Recognition of a bacterial S4 domain by a helical minibinder

The site on this RNA-binding S4 domain-containing protein, from a Rhodobiaceae bacterium, poses a problem of mixed chemistry. Long, flexible arginines and lysines lie beside small, largely nonpolar residues and exposed backbone. Any partner must accommodate charges that are well solvated in water while covering a surface with little relief. The candidate is a 71-residue minibinder that meets the site with two helices.

Target sequence: MLTTTDALAETISAQRVDLWLWHARFAPTRTRASAFVREGRVRINKVKAKRASALVRIGDVITFASPRDVRVIRVEAISDRRLGAPAAAELYTEVGESIPQHN

Starting binder: HHSREEIERELRLTRRAIRWLRRGIRANRARLERARREGASEREVRRYERIVRIMEEWLREDEEEERALEQ

In silico complex, binder last:
Amino acid sequence: MLTTTDALAETISAQRVDLWLWHARFAPTRTRASAFVREGRVRINKVKAKRASALVRIGDVITFASPRDVRVIRVEAISDRRLGAPAAAELYTEVGESIPQHN
Amino acid sequence: HHSREEIERELRLTRRAIRWLRRGIRANRARLERARREGASEREVRRYERIVRIMEEWLREDEEEERALEQ
């Protein structure tokens, strides 16, 4: 049985990567998030996401590339809606500049 | 086994990714060279080096995928 405390997390055990990127504010619109995936700019656990509908789960590592930056993030939570910036930051943790170099 | 249409669609998407990566690598190599020439911080230099390394790795993978789809 779902409890009120667990309802959000348990109801959303996996989410489309385009929705997650949009909800976590990595893209300004869902359409842009979908385009980022189809442009080959998103990897989930090192594997290129080939469809915007590819699923992410808590614990997955997403690498997102832009022309001037590469972000490596670990999914900490999944939201059922686009959040404001403070709440969106709680959906992930940033993996540093280089995991092998920081160890 | 994939239909011919599906293979052609995946080829177009993979080729788009390859072009994007090649442009990104060129741009970030230029930023790296400028950063070194202008004495930017070690942290900024390492950032561009990391971006280029990651994009070059992705490019090799996508070029292999392109070849596999062309068979």

None of these binders has been made or assayed; all structures and outcomes are computed. Each step edits the parent, the best design up to that point.

Step 1. The W20F variant looks, in prediction, like a better binder than the starting design. On the first helix, Phe20 covers the same target residues as the tryptophan: Arg41, Ala65, Ser66 and Pro67. Elsewhere, binder Leu13 gains contact with target Arg38, while binder Ile51 leaves target Val70. Either ring suits this shallow patch, and the contacts do not clearly explain the gain. W20F is carried forward.

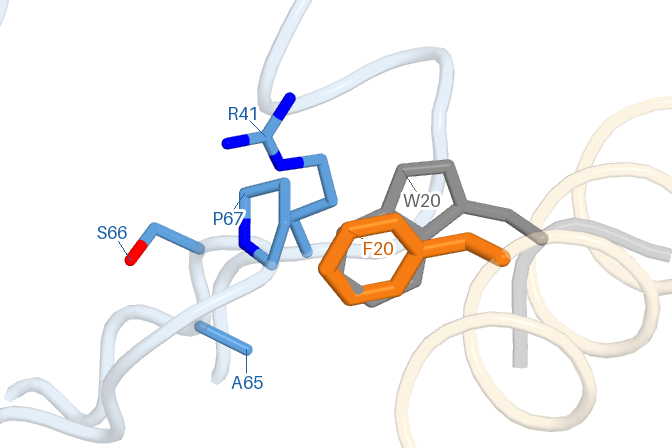
W20F beside target Arg41, Ala65, Ser66 and Pro67, with the old side chain gray, the new one orange and target residues blue. Throughout, dashed lines are the polar contacts of just the one model drawn; the text goes by what most predictions agree on, which may be fewer bonds.

Step 2. With R31Y, the binder is predicted to perform like the parent. Arg31, on the first helix, lies against target Arg68 despite their like charges. Tyrosine keeps that packing and adds a hydrogen bond to Arg68. The lack of benefit suggests that repulsion costs little here. The parent stays.

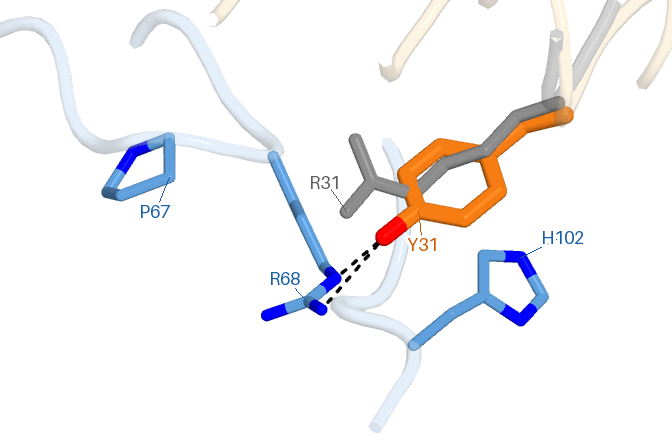
R31Y with target Pro67, Arg68 and His102.

Step 3. The variant carrying R9E, W58Q and D62Q is a far weaker predicted binder. It also adopts a different pose. On the second helix, Trp58 covers target Arg43, Thr63 and Ala65 in the parent, and Asp62 forms salt bridges with Arg43 and Lys48. Gln58 instead hydrogen-bonds to Thr63 and the Asn45 backbone, while Gln62 merely rests against Arg43. Binder position 9 moves from near target Arg51 to the fringe of Arg41. Losing a broad ring and a charge together plausibly unseats the helix, though no single edit can be blamed. All are discarded.

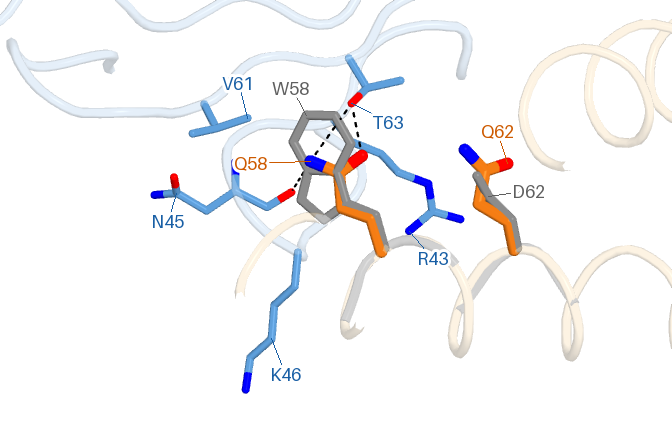
W58Q and D62Q, with the old binder laid onto the new pose, near target Arg43, Asn45 and Thr63.

Step 4. E61Y with D62Y produces much looser computed binding. These second-helix carboxylates pair with target Arg43, and Asp62 also with Lys48. The tyrosines end up elsewhere in an altered pose: Tyr61 by target Arg25, Ala27 and Pro28, and Tyr62 by Ser66, Pro67 and Arg68. Their new hydrogen bonds apparently cannot replace charge pairing. The parent is retained.

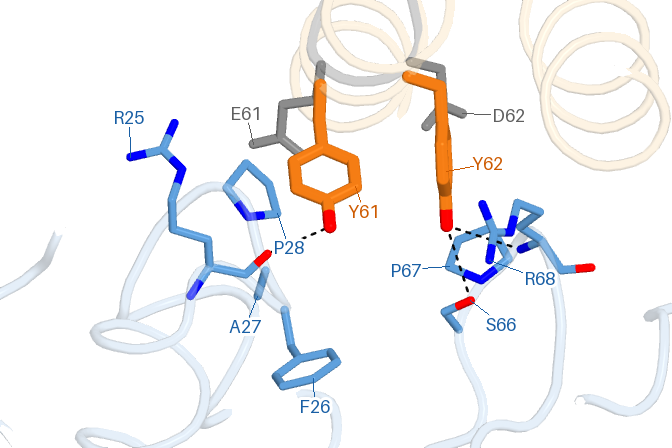
E61Y and D62Y, with the old binder laid onto the new pose, near target Arg25, Pro28, Ser66 and Arg68.

Step 5. The E10D, G24A, M55Y variant looks like a better modelled binder than the parent. Met55, on the second helix, packs against target Val70. Tyr55 covers Ala65 as well and hydrogen-bonds to the backbone of Ser66 and Asp69, a good match of ring and hydroxyl to a nonpolar patch edged with peptide groups. On the first helix, positions 10 and 24 still only graze target Lys50 and Pro67, respectively, though alanine may steady the helix. Binder Arg9 also settles against target Arg51. Tyr55 is the likeliest contributor, but its effect is not isolated. All three edits pass to the new parent.

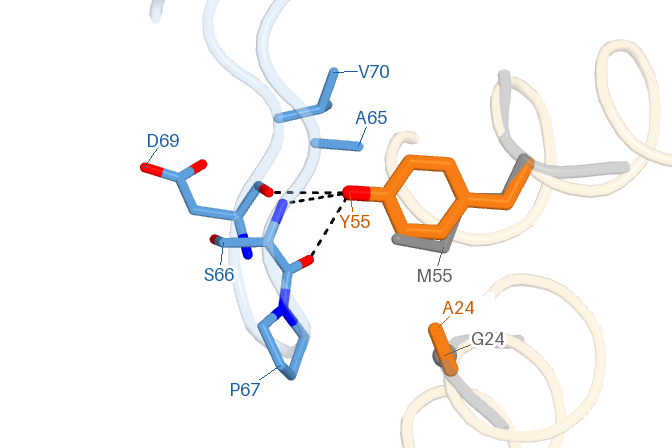
M55Y and G24A with target Ala65, Ser66, Pro67, Asp69 and Val70.

Step 6. With R46H, R47D and D62G, the binder is predicted to underperform the parent badly. No reliable pose emerges. Of these second-helix residues, Arg46 has no lasting target contact, Arg47 hydrogen-bonds to the target's Arg68 backbone, and Asp62 pairs with Arg43 and Lys48. Glycine removes that pairing and may weaken the helix, while Asp47 would bring negative charge near target Asp69. The edits are dropped.

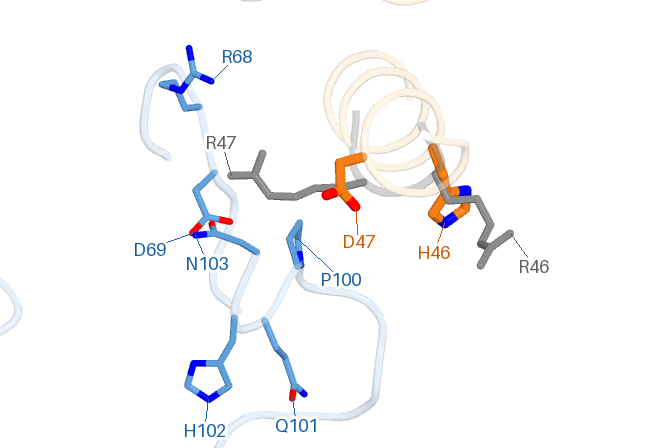
R47D and R46H with target Arg68, Asp69 and Pro100 through Asn103.

Step 7. As a variant of the parent, F20Y with E65F is expected to be a far weaker binder. Its placement is too uncertain to assign contacts. Tyrosine adds a hydroxyl to the ring that covers the target's Arg41 and Pro67 patch, and Phe65, on the second helix, cannot keep the glutamate's salt bridges to target Lys48 and Lys50. Either could be responsible, and neither is kept.

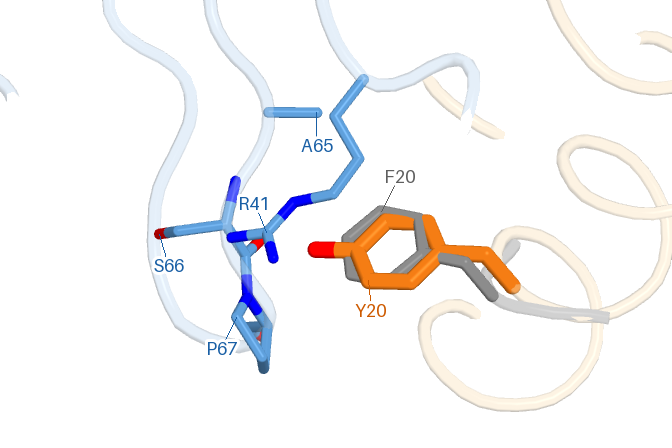
F20Y with target Arg41, Ala65, Ser66 and Pro67.

Step 8. R16K with E61D produces predicted binding equivalent to the parent's. Arg16, on the first helix, forms a salt bridge with target Glu39, whereas lysine only brushes Arg38 and Glu39. The shorter Asp61 still pairs with target Arg43. The Glu39 bridge therefore seems dispensable, and position 61 tolerant of either acid. The parent stands.

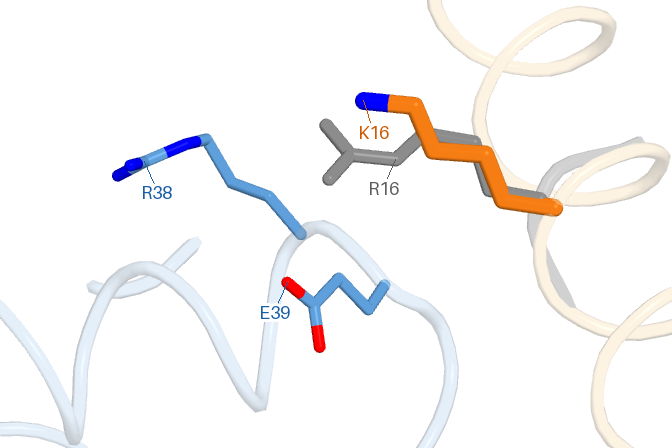
R16K with target Arg38 and Glu39.

Step 9. The F20L, E65K variant looks like a much worse binder in the model. It finds no dependable pose. Leucine gives up the flat face that Phe20 presents to the target, and Lys65 puts positive charge where glutamate pairs with target Lys48 and Lys50. Repulsion is a plausible cause, but it cannot be separated from the loss of the ring. Both edits are set aside.

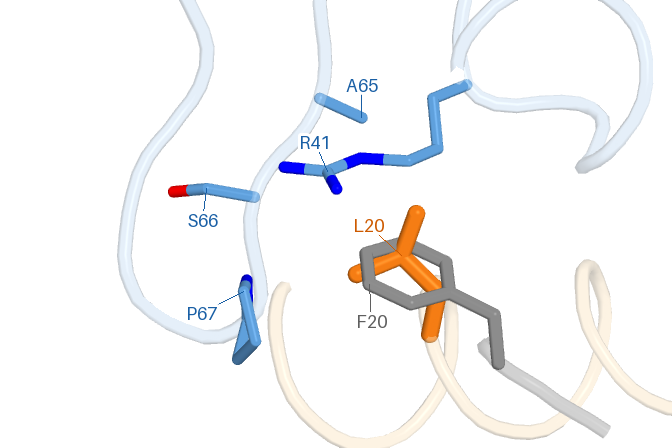
F20L with target Arg41, Ala65, Ser66 and Pro67.

Step 10. With R43T, R46Q and I54Y, all on the second helix, the binder underperforms the parent in prediction. Binder position 43 loses a glancing contact with target Gln101, and position 46 remains unengaged. Tyr54 packs against target Thr63 and Val70, where isoleucine only skims Val70. Binder Asp10 and Arg47 gain salt bridges to target Lys50 and Asp69, respectively, while binder Arg9 slips off target Arg51. These mostly added contacts do not explain the decline. The parent is unchanged.

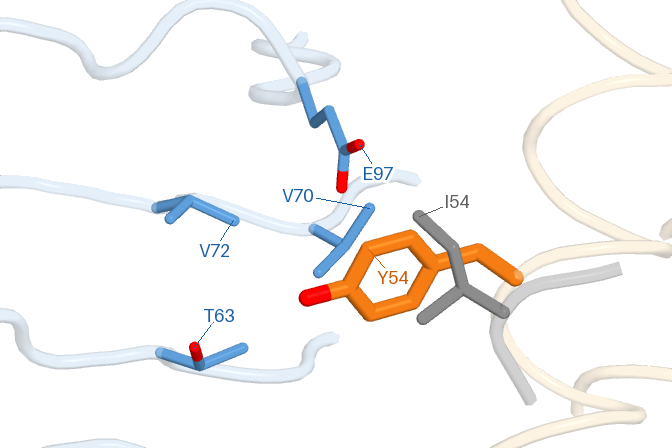
I54Y with target Thr63, Val70, Val72 and Glu97.

Step 11. As a variant of the parent, F20W is an equally effective predicted binder. The restored tryptophan covers target Arg41, Ala65, Ser66 and Pro67 as before, although binder Thr14 loses a hydrogen bond to target Lys48 and binder Ala17 leaves target Gly40. The advantage of phenylalanine in step 1 may thus depend on the surrounding sequence. Phe20 remains.

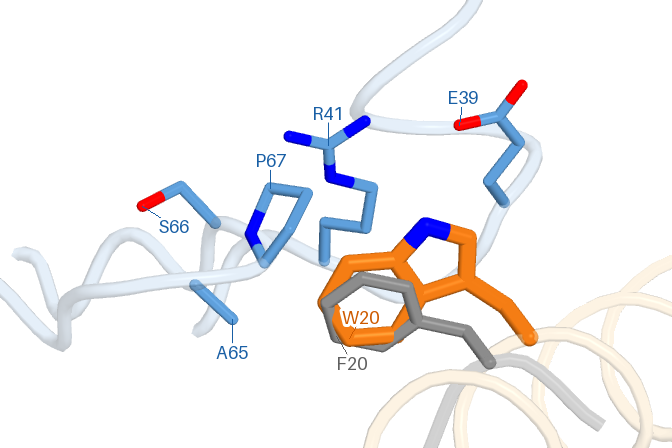
F20W with target Glu39, Arg41, Ala65, Ser66 and Pro67.

Step 12. D10L with A27L produces tighter computed binding than the parent. Both sit on the first helix. Leu10 packs against target Lys50, which aspartate scarcely reaches, and Leu27 meets target Pro67, where alanine has no steady contact. A lysine's methylene chain and a proline's ring both offer nonpolar surface, which may explain the benefit. Binder Glu6 also gains a salt bridge to target Arg51, and binder Arg9 and Arg31 hydrogen-bond to the backbone of Lys50 and Arg68, respectively. Hydrogen bonds from binder Thr14 and Arg47 are lost. The two leucines enter the parent together, their shares unresolved.

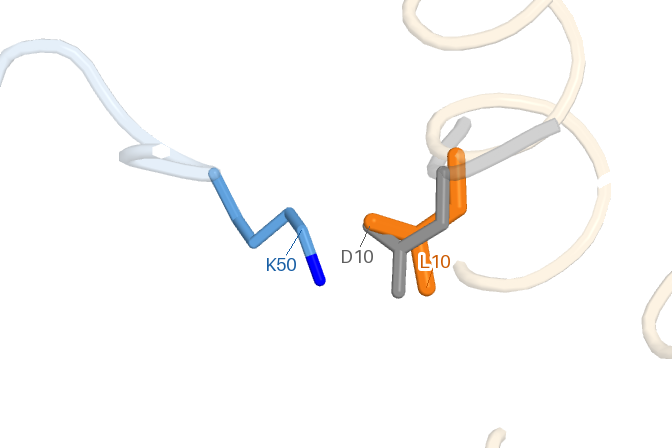
D10L with target Lys50.

Step 13. The R9K, A24V variant looks like a far worse predicted binder than the parent. Lys9 keeps neither the arginine's hydrogen bond to the target's Lys50 backbone nor its packing on Arg51, and the bridge from binder Glu6 to Arg51 disappears. Val24 presses more closely on target Pro67, but its branched side chain is less suited to a helix. The lost network, the valine or both may be at fault. Neither edit is adopted.

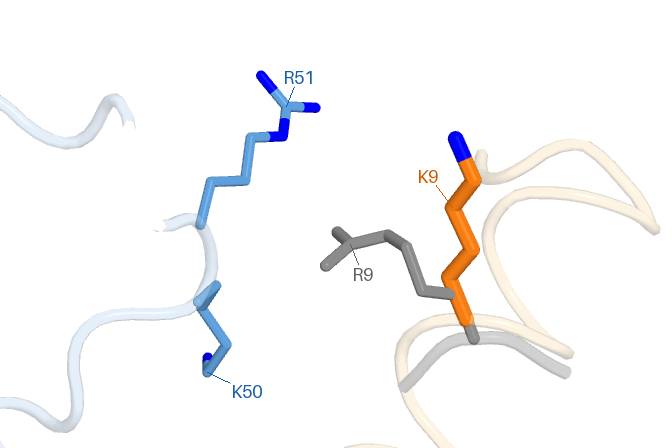
R9K with target Lys50 and Arg51.

Step 14. With L27I, the binder is expected to perform like the parent. Isoleucine makes only light contact with target Pro67 and Arg68, while binder Ala24 closes on Pro67, perhaps making up for the leucine's packing. Leu27 stays.

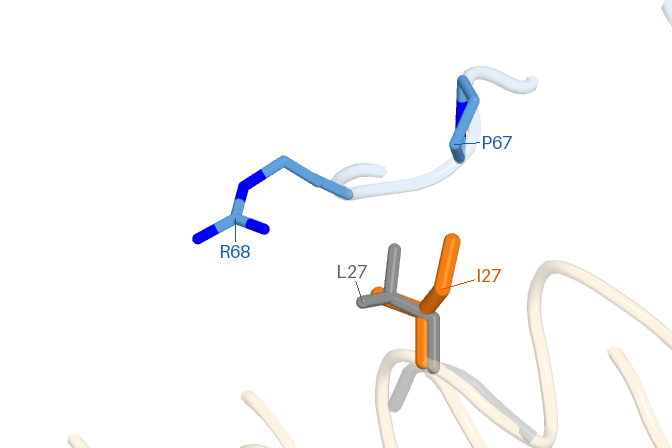
L27I with target Pro67 and Arg68.

Step 15. As a variant of the parent, G39E is modelled as an equally effective binder. Neither residue in this binder loop holds a contact with the target, so the added charge presumably faces solvent. The edit is not retained.

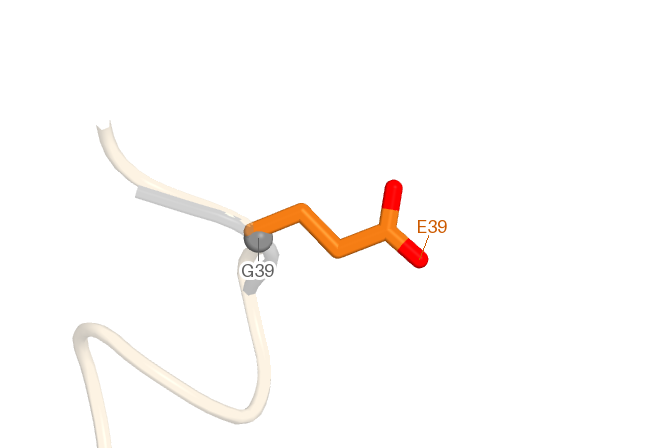
G39E, with no target residue close enough to be drawn.

Step 16. R47H, I51V and E65I together produce far looser predicted binding. In the parent's second helix, Arg47 forms a salt bridge with target Asp69 and Ile51 packs against it. His47 touches Asp69 and hydrogen-bonds to the Arg68 backbone but loses the bridge, and the smaller Val51 only skirts that region. Ile65 grazes target Lys48 in place of pairing with Lys48 and Lys50. Lost charge pairing at two separate places is a likely cause. The parent is kept.

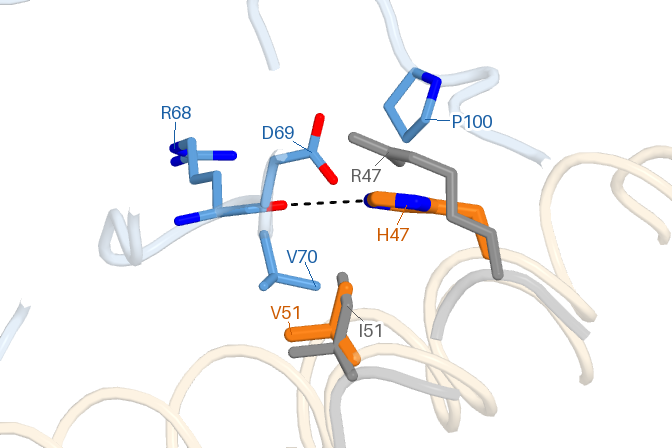
R47H and I51V with target Arg68, Asp69, Val70 and Pro100.

The best design is the one from step 12, which differs from the start by E10L, W20F, G24A, A27L and M55Y. Its modelled interface is confident, and its predicted binding is far better than the starting design's.

Final binder: HHSREEIERLLRLTRRAIRFLRRAIRLNRARLERARREGASEREVRRYERIVRIYEEWLREDEEEERALEQ

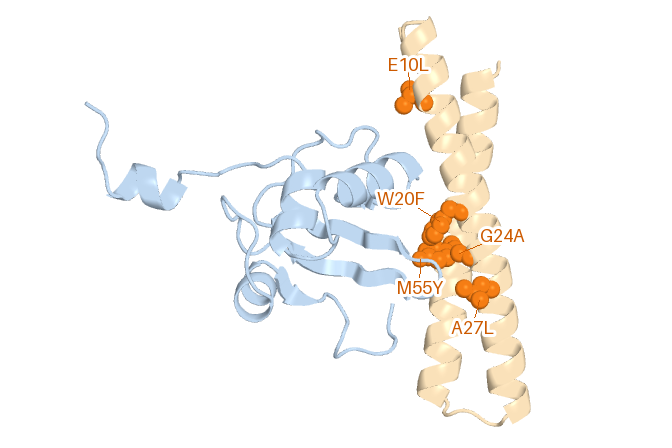
The whole final complex, with the target pale blue, the binder pale orange and side chains that differ from the start as orange spheres.

For this target, the predictions favor an aromatic center flanked by complementary charges. The center comprises phenylalanine or tryptophan at binder position 20 over target Arg41 and Pro67, Tyr55 over Ala65 and Val70 with hydrogen bonds to nearby backbone, and Trp58 over Arg43 and Thr63. Aliphatic side chains at binder positions 10 and 27 extend the packing to target Lys50 and Pro67. Acids at binder positions 61, 62 and 65 answer target Arg43, Lys48 and Lys50, while binder Arg47 meets target Asp69 and binder Glu6 and Arg9 engage target Arg51.

The predictions chiefly disfavor removing the binder's acids at 62 and 65. Every variant that does so fares far worse, although each carries other edits too. The same caveat applies to shortening Arg9 or enlarging Ala24. Binder positions 16, 31 and 39 appear more forgiving, and added contacts are no guarantee of tighter predicted binding.